Student: The target is an SRPBCC family protein from Microbacteriaceae: MPRVIVVRATRVVPAPPPIVWSLIADQRLDALWREGVLAMSQDTESTVRPGTRTVEEFTMLGQRMLNEAVIGEVDEGVRFTWRTTFGTDADGERRLDAVPDGRTLVSITTTSRPGTAIERALSPLIGPALRRSLERSLERFEYLVETRTEFRSSSDGTASAR

The starting design is a 72-residue minibinder: NKLTKEQRKQAKAAIKLVKKAMKKVKKQGDKEAYEAAKKVLDMLQDALKNNDETGYRQAMSELYQAASPLFQ

This is the structural model for those sequences.
């Protein structure tokens, strides 16, 4: 029976959803916080829209690789989905939920459906590895939020901050 | 062509990964997946034994495809 791999990682970050959205839905920033991503492009200049195409350069077992995806649904400020256009059959979602004190719960979910025999062979290891990597990545994302919130506050007002 | 030091390091890491995966797949009873992983394992082991960059690249190509969900 084909194995479906579902992985989810979450983290509360110290900024309201519109600020968090400006960071997590601009995938050109992914290389700043996602573990293993060397560079990432998208074919829109701001946050993603339905049909935005992404290309990421990443490392895998010491090799530089390219991955391609397309953005599906976008609920502005709330969630977006993506799916692969090359490689393993996978899709995912990034979702934001407001929580008290001007914070945001960030949720990243990935679903993959290994189809080939070698993909099925590796599938038992993919979930735990991806979850740990996403957890570390969300820690880095929180740091990005903290840094950009300091600069954003300076940018929105007359006070400087560090 | 010979393997570089980095390629030898990555081949050994890939062998460990594939062996771990084979153990789990064997318990699950997916014989086709087990045999596919065994083929890749044999290719990696042969590449190391024979210092064969071409065999290494062929084996790693199959593994890269299978691991792509880690990046989306």
């Amino acid at each position: 029976m084909p194995r479906v791999i579902v992985v989810r990682a979450t983290r509360v970050v110290p900024a309201p959803p519109p600020i968090v959205w400006s960071l997590i839905a601009d995938q050109r920033l992914d290389a700043l916080w996602r573990e293993g991503v060397l560079a990432m492009s998208q074919d829109t200049e701001s946050t993603v829209r339905p049909g935005t195409r992404t290309v990421e350069e990443f490392t895998m077992l010491g090799q530089r690789m390219l991955n391609e995806a397309v953005i599906g649904e976008v609920d502005e400020g709330v969630r977006f989905t993506w799916r692969t256009t090359f490689g393993t059959d996978a899709d995912g979602e990034r979702r934001l939920d407001a929580v008290p004190d001007g914070r945001t719960l960030v949720s990243i979910t990935t679903t993959s459906r290994p189809g080939t025999a070698i993909e099925r062979a590796l599938s038992p290891l993919i979930g735990p590895a991806l979850r740990r990597s996403l957890e570390r990545s969300l820690e880095r994302f929180e740091y990005l939020v903290e840094t950009r919130t300091e600069f954003r506050s300076s940018s929105d007002g007359t006070a400087s901050a560090r | 062509n010979k393997l570089t030091k980095e390629q030898r390091k990555q081949a050994k890491a890939a062998i460990k990964l594939v062996k771990k995966a084979m153990k789990k797949v064997k318990k699950q009873g997916d014989k086709e997946a087990y045999e596919a992983a065994k083929k890749v394992l044999d290719m990696l082991q042969d590449a190391l034994k024979n210092n064969d960059e071409t065999g290494y690249r062929q084996a790693m190509s199959e593994l890269y495809q299978a691991a792509s969900p880690l990046f989306q």

How does it sit?

Tutor: All structures and outcomes here are computed, with no experiment behind them. Binder helices 1 and 2 lie against the target's helical stretch from A117 to L125, where binder D30 and E32 form salt bridges with target R120. Helix 3 touches that stretch too and, with the tail, reaches the target's strands and loops around F58, M60, N67 and T88.

Student: The first trial pairs A33I with A66E. Binder A33 rests on target R120 and A121, and A66 on target I118, E119 and L122. Does this undermine the starting fit?

Tutor: Yes, the prediction is far worse, with no reliable pose. Isoleucine may crowd the helix, or glutamate may be repelled by target E119.

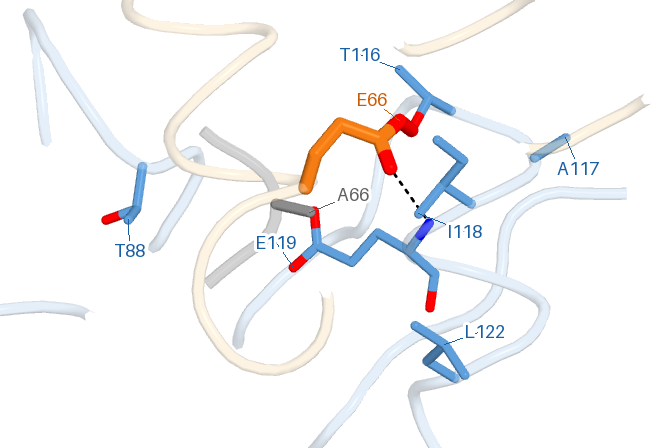
A66E near target I118, E119 and L122, with the old side chain gray, the new one orange and target residues blue. Each close-up shows one of several predicted models, with close polar atoms joined by dashes; some don't hold up in repeat predictions, and the text doesn't count them.

Student: Does A33I alone, at that contact with target R120 and A121, make a better binder?

Tutor: No, it is predicted to be far poorer, again without a dependable pose. This replacement suffices to do harm, probably because a branched side chain cannot fit where alanine's methyl does.

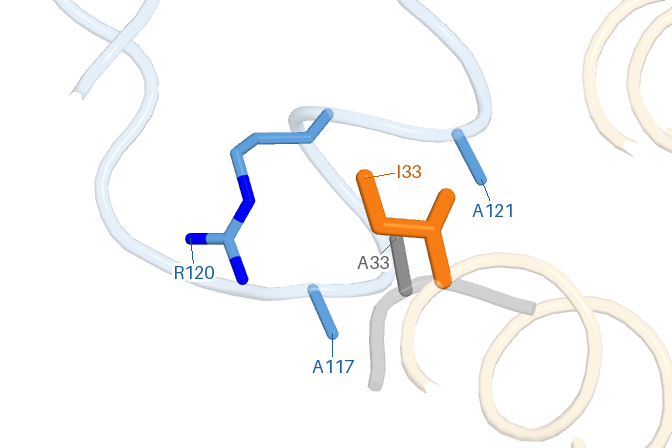
A33I beside target A117, R120 and A121.

Student: Binder A36 touches target A117 and I118, and Q72 touches target N67, W82 and T84. True or false: A36Y with Q72I boosts affinity.

Tutor: False; predicted affinity falls. Y36 keeps the same partners. I72 trades target T84 for A69 and a backbone hydrogen bond to R34, while binder F71 gains target G36. These contacts don't explain the decline.

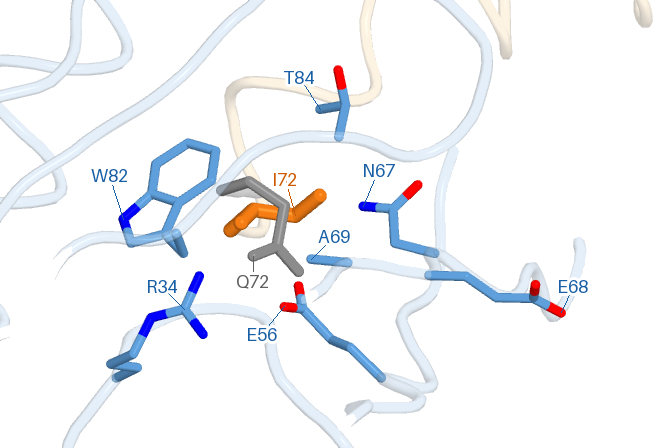
Q72I among target R34, N67, A69, W82 and T84.

Student: Binder S68 only grazes target N67 and T88, while F71 lies against target F58 and M60 and makes a backbone hydrogen bond to R34. What do S68R and F71H do to engagement?

Tutor: Stronger engagement is predicted, and both enter the best design so far. R68 hydrogen-bonds to target N67 and the L66 backbone and touches F86. H71 retains only target F58, and binder V40 leaves target I118. Arginine's reach to the strand's polar groups plausibly outweighs the losses, though neither replacement is tried alone.

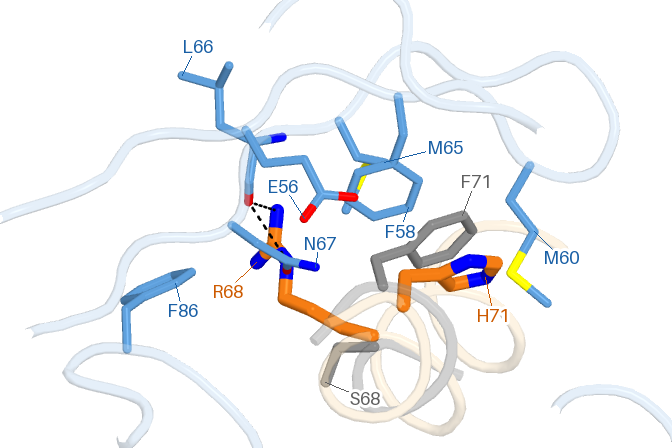
F71H and S68R with target F58, L66, N67 and F86.

Student: Binder M60 touches target L61, and R68 has those new hydrogen bonds. Does M60Y with R68L undermine the best design so far?

Tutor: Yes, severely, in the prediction. Y60 still touches target L61, L68 meets target M65 and T88, and binder V40 regains target I118. Leucine cannot supply arginine's hydrogen bonds, a likely cost, although tyrosine may contribute.

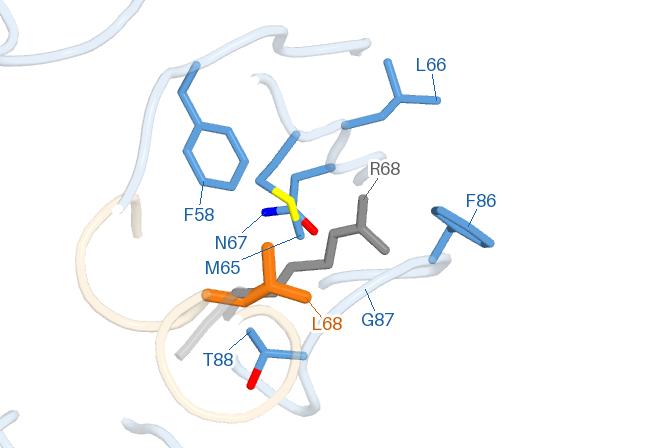
R68L near target M65, L66, N67 and T88.

Student: Binder E32 touches target A117 and pairs with R120, while L63 meets target L122. Is the version with E32K and L63S a better binder?

Tutor: No, it is computed to be much poorer and cannot be placed with confidence. Lysine would put like charges together, and serine would give up a hydrophobic contact. Either could be responsible.

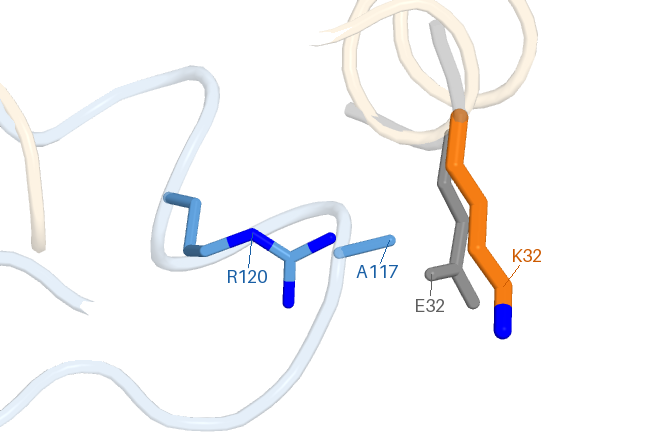
E32K laid onto the earlier design's pose, beside target A117 and R120.

Student: Binder L70 now lies against target I126 and L130. True or false: L70I raises affinity.

Tutor: False; predicted affinity stays about level, so leucine remains. I70 keeps target L130 and exchanges I126 for T88, A90, T110 and S112. Binder P69 moves from target T88 to F58 and a backbone hydrogen bond with N67, while binder H71 loses target F58. The gains and losses seem to cancel.

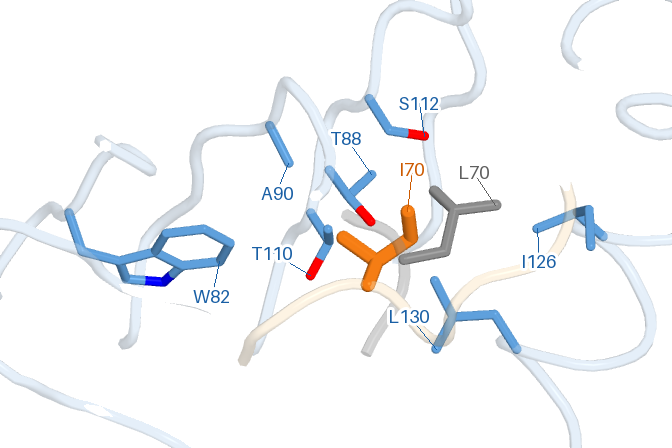
L70I among target T88, A90, T110, S112, I126 and L130.

Student: What does A33R do to engagement, replacing the alanine against target R120 and A121?

Tutor: Much weaker engagement is expected, and no convincing pose emerges. Repulsion from target R120 is possible, but uncharged isoleucine also fares badly, so size is the simpler explanation.

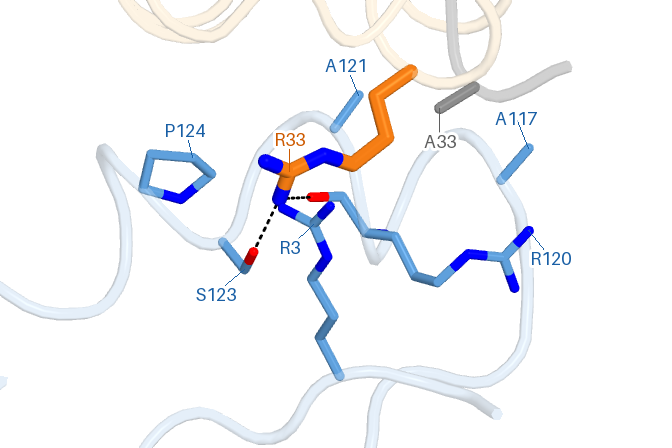
A33R near target R3, R120 and A121.

Student: Binder A21 nestles against target L122 and L125, and H71 against target F58. Does A21V with H71R undermine the fit?

Tutor: Yes, the modelled result is far worse, and its placement is uncertain. Valine may crowd the target helix, or arginine may suit the aromatic neighbor poorly; this trial cannot separate them.

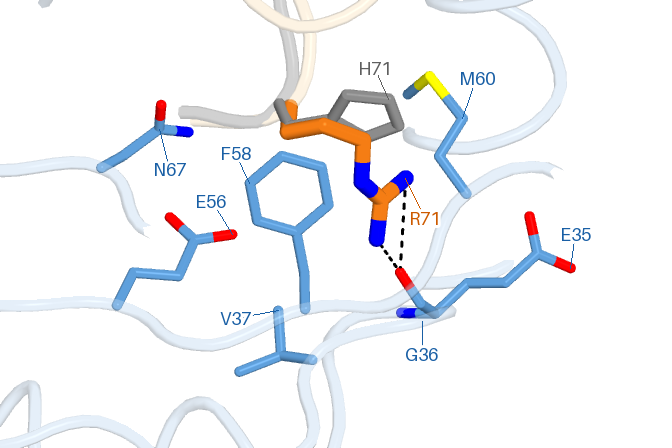
H71R near target G36, E56, F58 and N67.

Student: Binder K20 leans on target L125. Does K20E make a better binder?

Tutor: No, they are predicted to be on par, and lysine stays. E20 still touches target L125, and binder D30 gains a salt bridge to target R3. The leucine contact probably uses the side chain's carbon stem, which both residues offer.

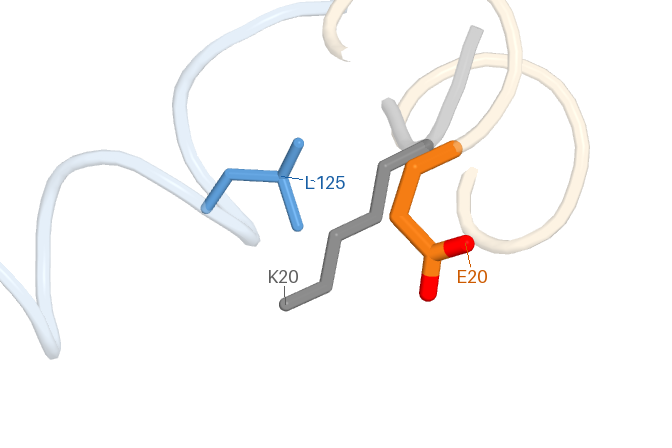
K20E beside target L125.

Student: Binder D30 pairs with target R120, and L63 touches target L122. True or false: D30Q with L63Y boosts affinity.

Tutor: False; computed affinity drops sharply, leaving no trustworthy pose. Glutamine lacks the charge for a salt bridge, and tyrosine may be too bulky, but their separate effects are unknown.

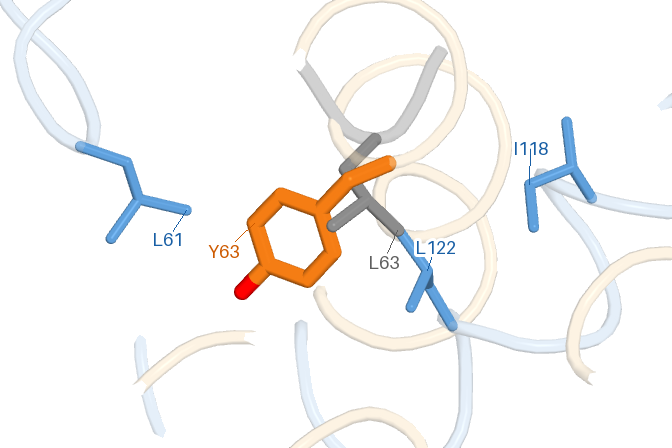
L63Y laid onto the earlier design's pose, near target L61, I118 and L122.

Student: Binder A67 touches target M60. What is the consequence of A67L for engagement?

Tutor: Engagement is predicted to strengthen, and the replacement is carried forward. L67 reaches target M60, L61 and L122. Target L122 also gains binder L17 while losing binder L63. Leucine likely fills hydrophobic space between the target's strand and helix that alanine leaves open.

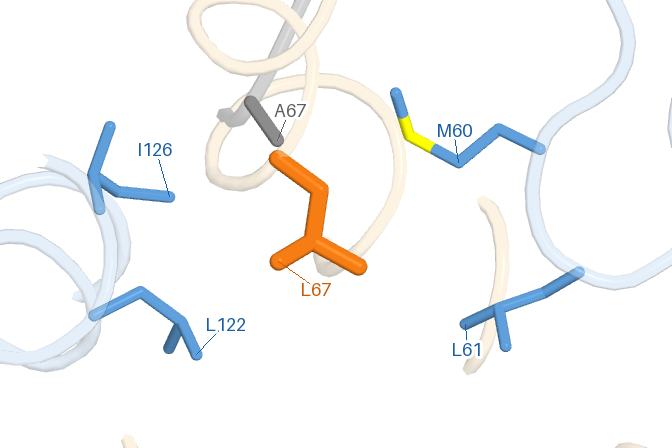
A67L among target M60, L61, L122 and I126.

Student: Binder H71 now touches target G36 and F58, with a backbone hydrogen bond to N67. Does H71L undermine the best design so far?

Tutor: Yes, predicted binding weakens. L71 touches target M60 instead, binder R68 loses its hydrogen bond to target N67, and binder L17 leaves target L122. Histidine may hold the tail in a way that supports the nearby polar contacts.

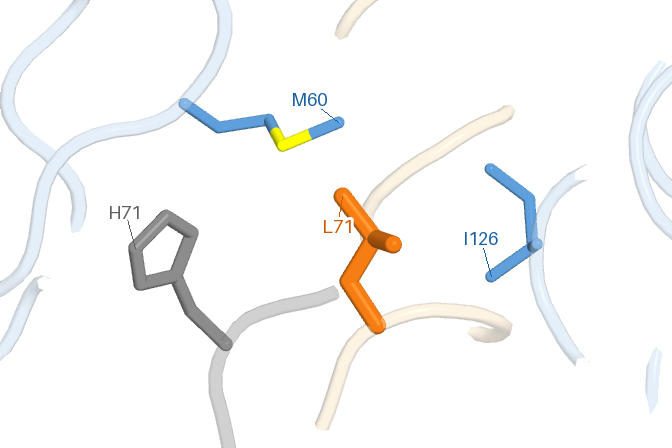
H71L near target M60 and I126, with the old binder laid onto the new pose.

Student: Binder A33 still faces target R120 and A121. Is the A33F version a better binder?

Tutor: No, it is predicted to be far poorer, with no well-defined pose. Branched, charged and aromatic replacements all behave alike here, suggesting there is room only for something small.

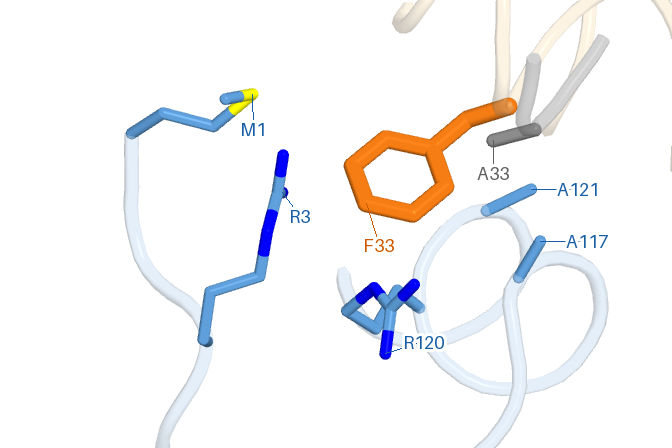
A33F near target M1, R3, R120 and A121.

Student: Binder Q10 rests on target L61 and G62. True or false: Q10Y increases affinity.

Tutor: True, predicted affinity rises, and Y10 joins the best design so far. It touches the same residues, while binder L67 loses target L61. With no new partners, the contacts leave the gain unexplained, though a flat ring may cover this leucine and glycine loop better.

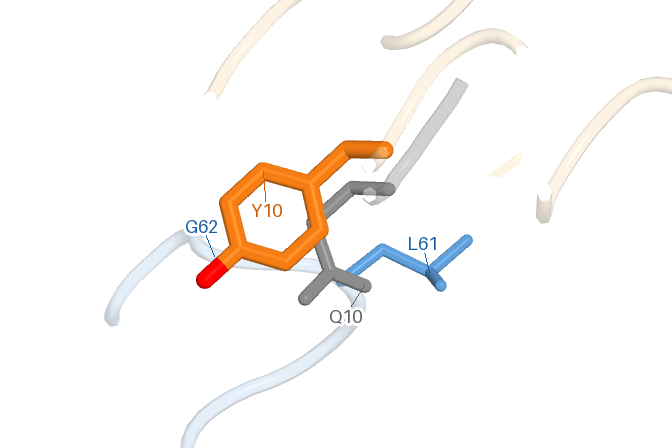
Q10Y beside target L61 and G62.

Student: Binder A66 sits against target I118, E119 and L122, and L67 against target M60 and L122. How does A66V with L67A affect engagement?

Tutor: Far weaker engagement is predicted, and the pose shifts. V66 keeps its partners, but A67 trades its packing for a backbone hydrogen bond to target T88. Binder Y64 gains a hydrogen bond to the target M60 backbone, Q65 loses one to target E119, and R68 loses target M65 and its bond to the L66 backbone. Removing the helpful leucine probably hurts, and valine may add crowding.

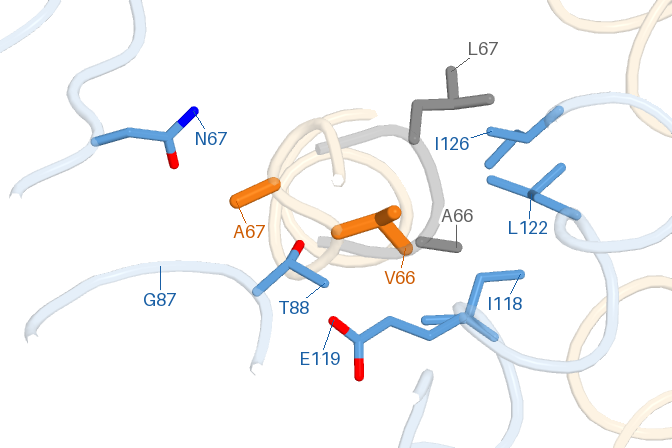
A66V and L67A near target T88, I118, E119 and L122.

Student: Which design is best overall?

Tutor: The one carrying Q10Y, A67L, S68R and F71H. It has a confidently modelled interface and is predicted to bind far better than the start. Its sequence is: NKLTKEQRKYAKAAIKLVKKAMKKVKKQGDKEAYEAAKKVLDMLQDALKNNDETGYRQAMSELYQALRPLHQ

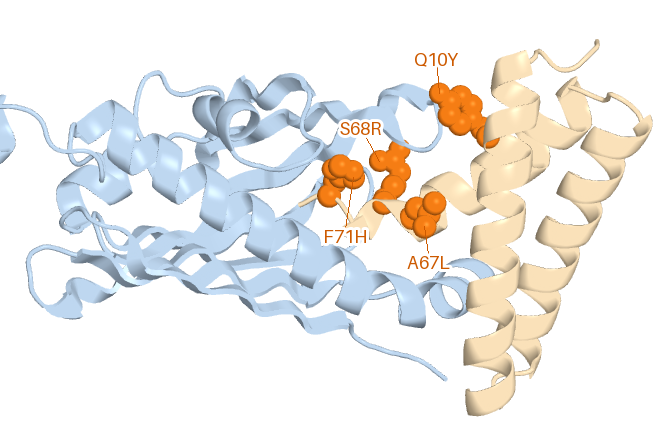
The final complex, with the target pale blue, the binder pale orange and side chains that differ from the start as orange spheres.

Student: What does this target want from a binder?

Tutor: The predictions favor a close fit against the target's A117 to L125 stretch. Keep alanine at binder position 33, and probably at 21 and 66, although those two change only alongside other replacements. The same caution applies to keeping binder L63 against target L122 and acidic D30 and E32 beside target R120.

Toward the target's strands and loops, the predictions favor larger side chains: tyrosine at binder position 10 over target L61 and G62, leucine at 67 between target M60 and L122, and arginine at 68 together with histidine at 71 around target F58, L66 and N67. Binder position 20 tolerates a charge reversal, and 70 takes leucine or isoleucine. Avoid bulk at 33, leucine at 71 and, probably, giving up the hydrogen bonds at 68.